The target is the CoA-binding protein from Bdellovibrio sp.

Target sequence: MADERLIQNVAILGASDDRGRFSHQAFMLLKRMGYNPLPISNSTKSVEGVKTFAHITDIPIPFHTLTMYVRRSISSQIQDEILAARPDRVIFNPGTENPLLEHALRSQGTHVVNACTLVLLQAGEFDKA

Starting minibinder sequence: DSDKAKQIASYLKAMIKILKDKNYSKKTIKKIFKIFMEPVKDLSDDDKKQLKSFFKQFEKLLQ

In silico complex, binder last:
């Protein structure tokens, strides 16, 4: 349908144009593997020439997965925005764990994964995780 | 930047734990290691020294 959330649409919260950040490596690997990464940042204007979204609500298409690259303090601040997006899956990468948000997401039916996006992609496990 | 190196170290520690808990092939582990080394390339020599123990642990996984 017109608002179907396709598995290839992956929002990255905490995107960066700095190669020294794992969110940048995740953007590059997603793109290279044929996914459509949707970078979210309020401090970086683009990632490898792709314009960032300042807020999750600025993304104009449905997305399946939200992958977290922000600390708990940040995801707590925008918890209502994350919950309102109703992604099918949220991946909490190492160092981004937020037990209260994780519980709230599960309570609304979101599939919550505590894993590393880069490992899942490279191991061929991303779609099934 | 020492904050960047600390962030990388924390991530590498989590990755080694995942790799020890999973039974991935050595080919897959090599691919994962290569990606994780990209952020390390731009670190200062002093920051790279902070990560040496993690590099040794990755090498152990490939033996």
């Amino acid at each position: 349908m017109a608002d179907e959330r396709l598995i290839q649409n992956v929002a990255i919260l905490g995107a960066s144009d700095d190669r020294g950040r794992f969110s940048h490596q995740a953007f590059m690997l997603l793109k290279r593997m044929g996914y459509n990464p949707l970078p979210i940042s309020n401090s970086t204007k683009s990632v490898e020439g792709v314009k960032t979204f300042a807020h999750i609500t600025d993304i104009p298409i449905p997305f399946h997965t939200l992958t977290m690259y922000v600390r708990r303090s940040i995801s707590s601040q925008i918890q209502d925005e994350i919950l309102a997006a109703r992604p099918d899956r949220v991946i909490f990468n190492p160092g981004t764990e937020n037990p209260l948000l994780e519980h709230a997401l599960r309570s609304q039916g979101t599939h919550v994964v505590n894993a590393c996006t880069l490992v899942l992609l490279q191991a061929g496990e991303f779609d099934k995780a | 930047d020492s904050d960047k190196a600390k962030q990388i170290a924390s991530y590498l520690k989590a990755m080694i734990k995942i790799l020890k808990d999973k039974n991935y092939s050595k080919k897959t582990i090599k691919k994962i290691f290569k990606i994780f080394m990209e952020p390390v390339k731009d670190l200062s020599d002093d920051d790279k020294k902070q990560l040496k123990s993690f590099f040794k642990q990755f090498e152990k996984l490939l033996q």

Every structure and every change in binding described here is computed, not measured.

## Mutant 1: I32->M

Relative to the starting design, our running best, is the I32->M mutant a tighter or a looser binder?

Prediction: Looser. In the binder's second helix, I32 rests against target V119 and Q122, and methionine reaches the same residues. The contacts alone do not explain the loss, and isoleucine stays.

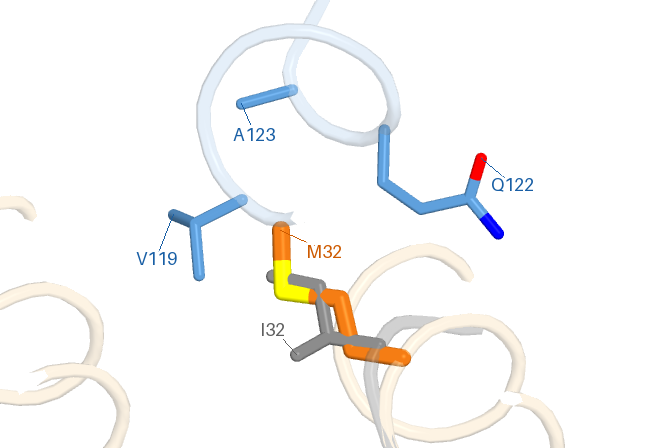
I32->M beside target V119, Q122 and A123, with the old side chain in gray, the new one in orange and target residues in blue. Each close-up shows one of several predicted models, with close polar atoms joined by dashes; a bond that most other predictions lack is treated as absent in the text.

## Mutant 2: A14->Y

Gain, loss or no change from A14->Y?

Prediction: Gain. In the binder's first helix, the small A14 reaches only target P94. Tyrosine keeps that contact, extends across A115, C116 and V119, and hydrogen bonds to the C116 backbone. Its ring probably covers nonpolar surface that alanine leaves open, outweighing the loss of a hydrogen bond between binder Q7 and target R21. Y14 joins the running best.

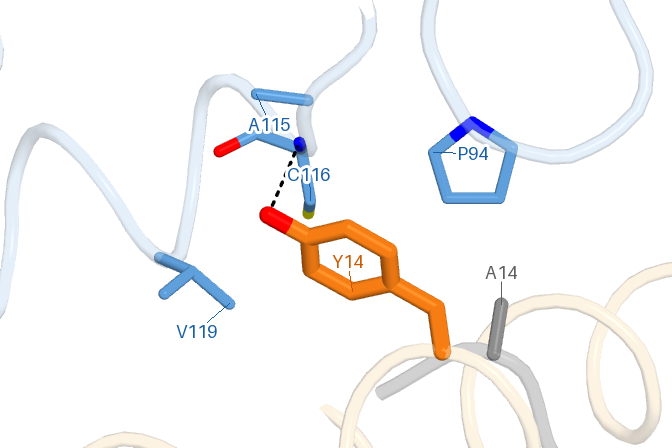
A14->Y with target P94, A115, C116 and V119.

## Mutant 3: K4->Y

How would you characterise the impact of K4->Y on the bound state?

Prediction: The bound state is destabilised. Binder K4, early in the first helix, forms a salt bridge with target D18 and lies against G20 and R21. Tyrosine has no positive charge to offer D18 and only grazes the others, which likely explains the loss. We keep K4.

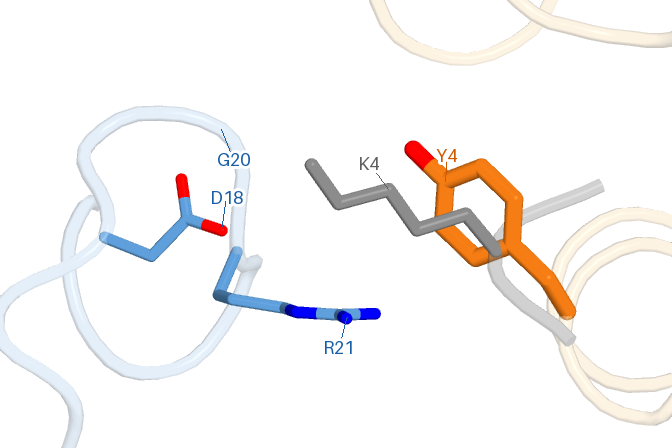
K4->Y with target D18, G20 and R21.

## Mutant 4: P39->V

We need a binder at least as good as the running best. Does P39->V clear that bar?

Prediction: Yes, and surpasses it. In the binder's second helix, P39 touches target G20 and F22. Valine holds both and also reaches Q25, while binder Q7 regains its hydrogen bond to target R21. The branched side chain may fit better, or the helix may benefit from the backbone hydrogen bond donor that proline lacks. V39 is carried forward.

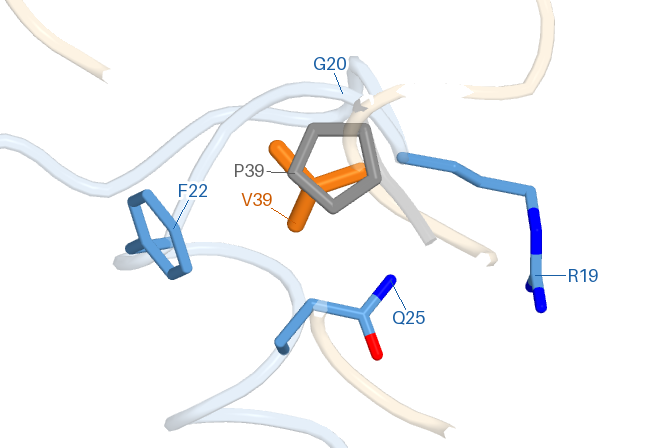
P39->V with target R19, G20, F22 and Q25.

## Mutant 5: Q7->E

What is your verdict on Q7->E: tighter, looser or the same binding?

Prediction: About the same. Binder Q7, in the first helix, hydrogen bonds to target R21. Glutamate turns this into a salt bridge, leans on target F22 and hydrogen bonds to its backbone. The cost of drawing a charge out of water may cancel these gains. The running best is unchanged.

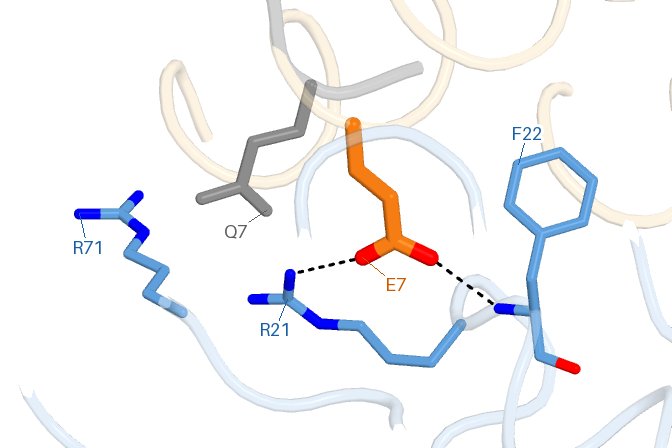
Q7->E with target R21, F22 and R71.

## Mutant 6: Y24->F and I35->F

Compared with the running best, does a mutant carrying Y24->F and I35->F bind more tightly or more loosely?

Prediction: Far more loosely. Binder Y24, in a loop, touches target V119 and A123 and hydrogen bonds to E125. Binder I35, in the second helix, meets target Q25, L118 and Q122. The mutant cannot be placed reliably on the target, so its contacts are unknown. Losing the hydroxyl at 24 or crowding position 35 could each do harm. Neither swap is kept.

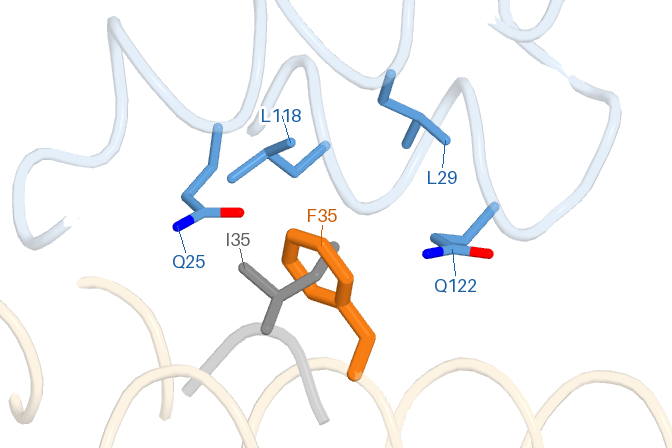
I35->F with target Q25, L29, L118 and Q122.

## Mutant 7: I18->Y and V39->N

Do I18->Y and V39->N together bring a gain, a loss or no change?

Prediction: A large loss. In the binder's first helix, I18 only brushes target V119, whereas tyrosine lies against V119 and L120. Asparagine at binder position 39 keeps target F22 and hydrogen bonds to Q25, but leaves G20. The links from binder K4 to target D18 and from binder Q7 to target R21 also vanish, suggesting that the new contacts come at the expense of the wider fit. Both swaps are dropped.

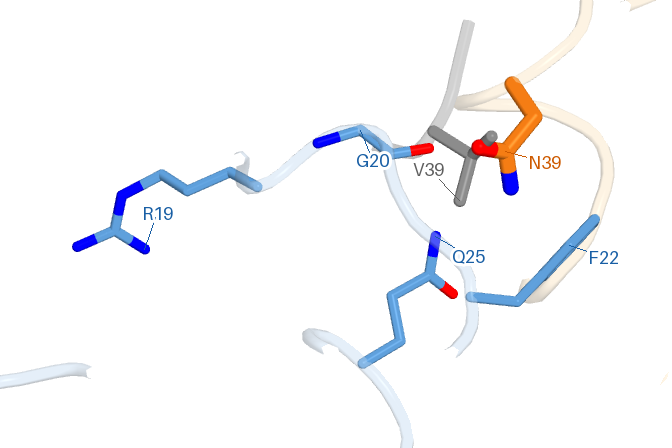
V39->N with target R19, G20, F22 and Q25.

## Mutant 8: Q7->E, I8->T, S10->D and Y11->H

What happens to the bound state when the first helix takes Q7->E, I8->T, S10->D and Y11->H?

Prediction: It is stabilised. Binder E7 replaces a hydrogen bond to target R21 with a salt bridge and touches F22. Binder T8 keeps isoleucine's contact with F22, and D10 reaches target P94 and G95, where serine has no lasting partner. The smaller H11 retains target F22 and P94 but gives up Y69 and C116. Nearby, binder D3 gains a salt bridge to R21.

A more acidic helix plausibly suits this arginine-bearing part of the target. Still, Q7->E alone makes little difference, and no single swap can claim the gain. All four enter the running best.

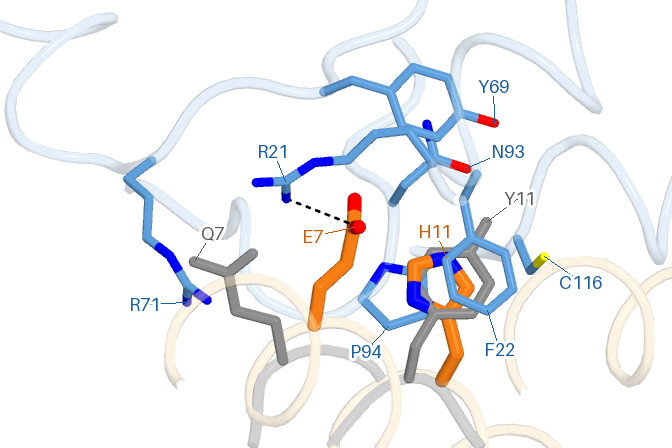
Y11->H and Q7->E with target residues including R21, F22, Y69, P94 and C116.

## Mutant 9: E7->Y, M15->Y, I32->W and I35->H

Does a mutant with E7->Y, M15->Y, I32->W and I35->H at least equal the running best?

Prediction: No, it falls far short. In the binder's first helix, Y7 touches target F22 and G95 but forfeits the R21 salt bridge, while Y15 firms up a faint contact with V119. In the second, W32 meets the same residues as isoleucine, and H35 trades packing against target Q25, L29, L118 and Q122 for a hydrogen bond to Q122.

Salt bridges from binder D3 to target R21 and from binder K22 to target E125 go too. Lost charge pairing and lost nonpolar packing are both plausible causes. None of the swaps is kept.

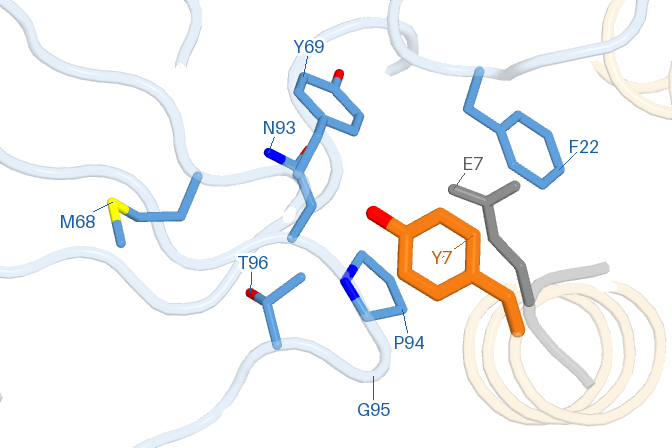
E7->Y with target residues including F22, Y69, P94 and G95.

## Mutant 10: D3->E

Tighter, looser or the same with D3->E?

Prediction: About the same. At the start of the binder's first helix, D3 forms salt bridges with target R21 and R71, while the longer glutamate only skims them. Perhaps these bridges add little, or a nearby negative charge is enough. D3 stays.

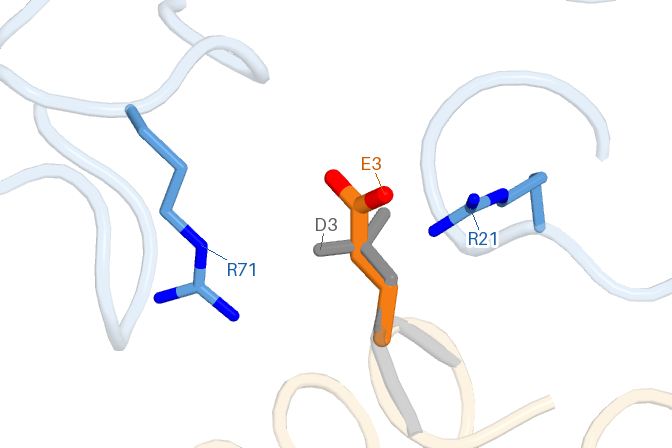
D3->E with target R21 and R71.

## Mutant 11: K6->Q

Relative to the running best, is the K6->Q mutant a tighter or a looser binder?

Prediction: Neither; the computed affinity is about level. Binder K6, in the first helix, holds its positive charge near target R71. Glutamine removes that likely repulsion but finds no stable contact, and any relief seems too small to register. The swap is not adopted here.

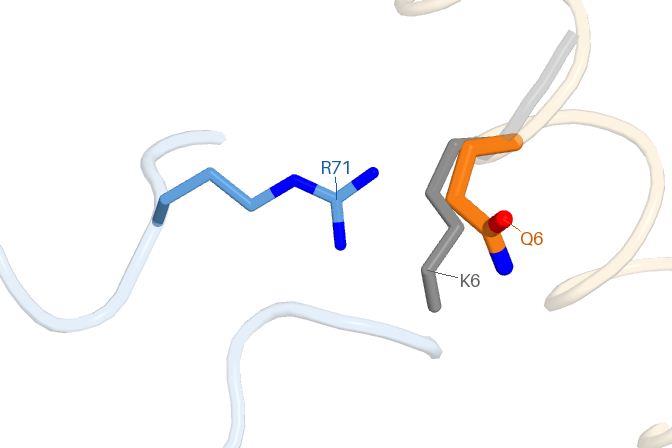
K6->Q with target R71.

## Mutant 12: E7->L and F36->L

Gain, loss or no change from E7->L with F36->L?

Prediction: A large loss. Leucine at binder position 7 rests on target R71, abandoning the R21 salt bridge and the F22 contact. In the second helix, binder F36 spans target F22, C116 and V119, but leucine reaches only F22. Binder D3 also loses its bridge to R21. The mutant probably weakens both charge pairing and the hydrophobic centre, in shares we cannot separate. E7 and F36 stay.

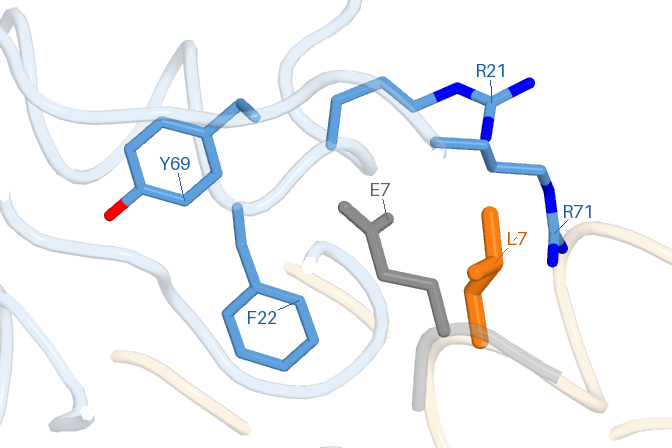
E7->L with target R21, F22, Y69 and R71.

## Mutant 13: D3->E, K6->Q, D10->A and I32->M

How does the bound state respond to D3->E, K6->Q, D10->A and I32->M?

Prediction: It is essentially unaltered. Binder E3 keeps the bridges to target R21 and R71 this time, Q6 removes a positive charge near R71, and A10 holds target P94 but not G95. Binder M32 keeps target V119 and exchanges Q122 for L118.

Binder M15 and I18 gain contact with V119 as Y14 loses it, and K22 and Y24 lose their polar links to target E125. These changes may balance, which would explain why I32->M is tolerated here despite its cost alone. The running best stands.

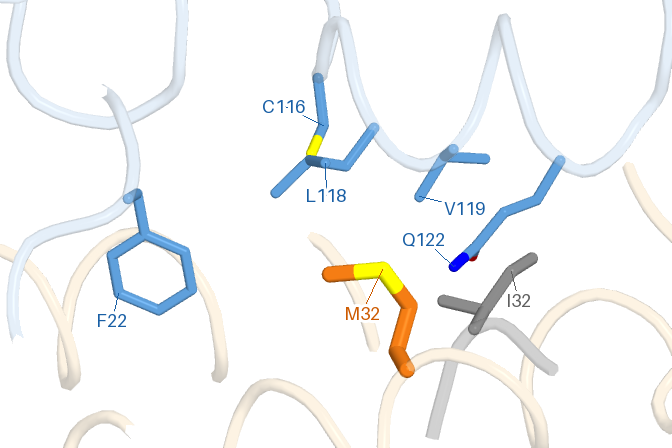
I32->M with target F22, C116, L118, V119 and Q122.

## Mutant 14: K6->Q and L19->Q

With the running best as the bar, do K6->Q and L19->Q together clear it?

Prediction: Yes, they surpass it. Binder Q6 again removes the like charge beside target R71. Position 19, later in the first helix, has no persistent target contact as leucine or glutamine. Elsewhere, binder K31 gains a hydrogen bond to the backbone of target Q122, and binder F36 reaches target L118.

Since K6->Q alone changes little, L19->Q or the pairing seems to matter, perhaps through how the helices settle. Both are carried forward.

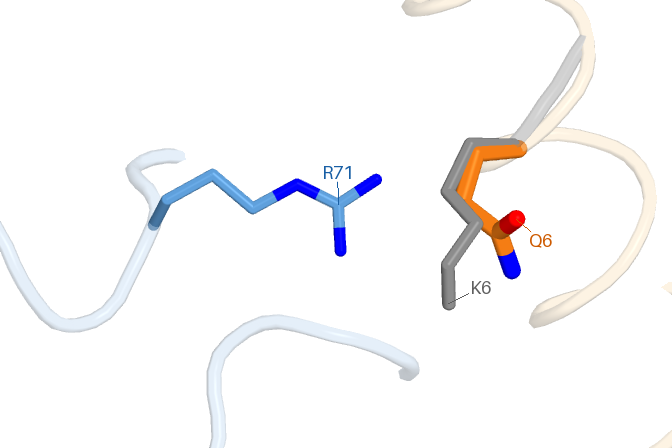
K6->Q beside target R71.

## Mutant 15: K49->R and E59->L

What is your verdict on K49->R with E59->L: tighter, looser or the same?

Prediction: About the same. Both positions lie in the binder's third helix and have no regular contact with the target before or after, which probably explains the lack of effect. Neither swap is kept.

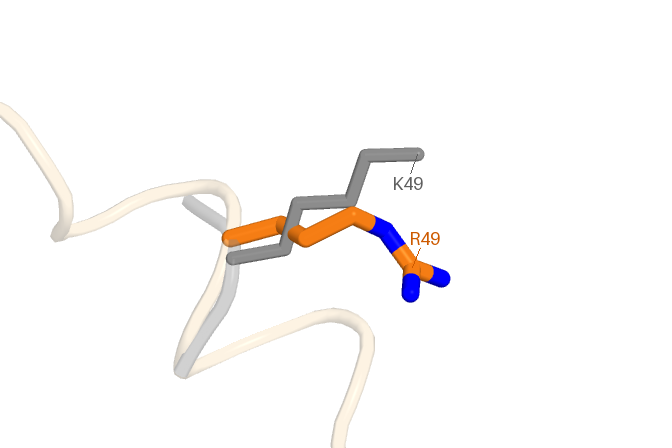
K49->R, with no target residue near enough to be drawn.

## Mutant 16: D10->I and K31->G

Do D10->I and K31->G make a tighter or a looser binder than the running best?

Prediction: Neither; expected affinity is about the same. Binder D10 now has a salt bridge to target R71, which isoleucine loses while still covering P94 and G95. In the second helix, G31 gives up lysine's hydrogen bonds and packing with target Q122. Binder Y14 regains its hydrogen bond to the target C116 backbone, which may compensate. We retain D10 and K31.

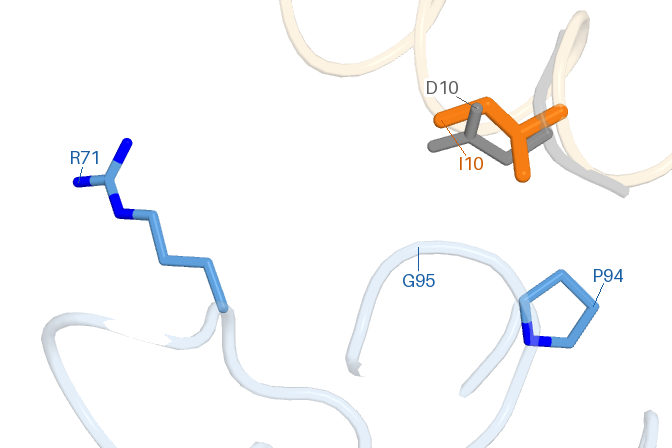
D10->I with target R71, P94 and G95.

## Mutant 17: Q6->S, Y24->M, K31->R and F36->L

What do Q6->S, Y24->M, K31->R and F36->L do to the bound state?

Prediction: They destabilise it. Binder S6 loses only a glancing contact with target R71, and R31 touches target Q122 without lysine's hydrogen bonds. Binder M24 loses target A123 and E125 and scarcely reaches V119, while L36 keeps target F22 but leaves C116, L118 and V119. The missing aromatic rings are plausible causes, though neither swap is tested alone. All four are set aside.

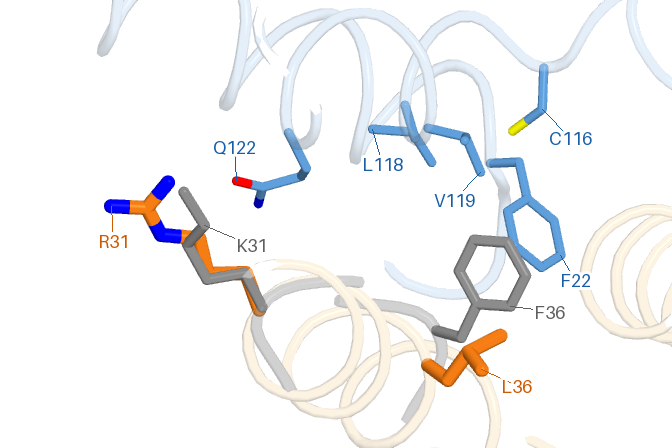
F36->L and K31->R with target F22, C116, L118, V119 and Q122.

## What this target wants

The best design overall is mutant 14, predicted to bind far better than the start, with a confidently modelled interface. It carries K6->Q, Q7->E, I8->T, S10->D, Y11->H, A14->Y, L19->Q and P39->V.

Final sequence: DSDKAQETADHLKYMIKIQKDKNYSKKTIKKIFKIFMEVVKDLSDDDKKQLKSFFKQFEKLLQ

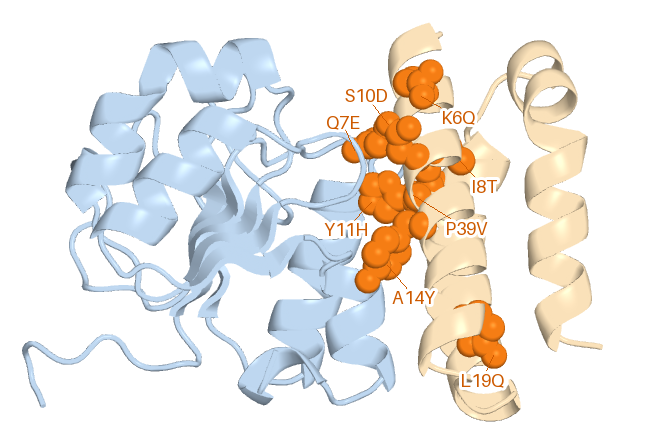
The final complex, with the target in pale blue, the binder in pale orange and side chains that differ from the start as orange spheres.

The predictions favor a binder that covers the target's nonpolar surface around F22, P94, C116, L118 and V119. The clearest evidence, from single swaps, supports a large tyrosine at binder position 14 and compact, branched side chains at V39 and I32. Combined swaps suggest keeping aromatic F36, aliphatic I35, and Y24 with its hydrogen bond to target E125.

Around that surface, they favor complementary charge: positive binder K4 opposite target D18, and an acidic first helix, including E7, facing target R21 and R71. Binder positions 3, 6 and 10 appear more forgiving, as do the tested sites in the third helix.

The predictions argue against trading the salt bridges at binder positions 4 and 7 for bulky uncharged side chains, shrinking F36, or adding several large rings at once. A new contact does not guarantee better predicted binding, especially when established ones are lost along with it.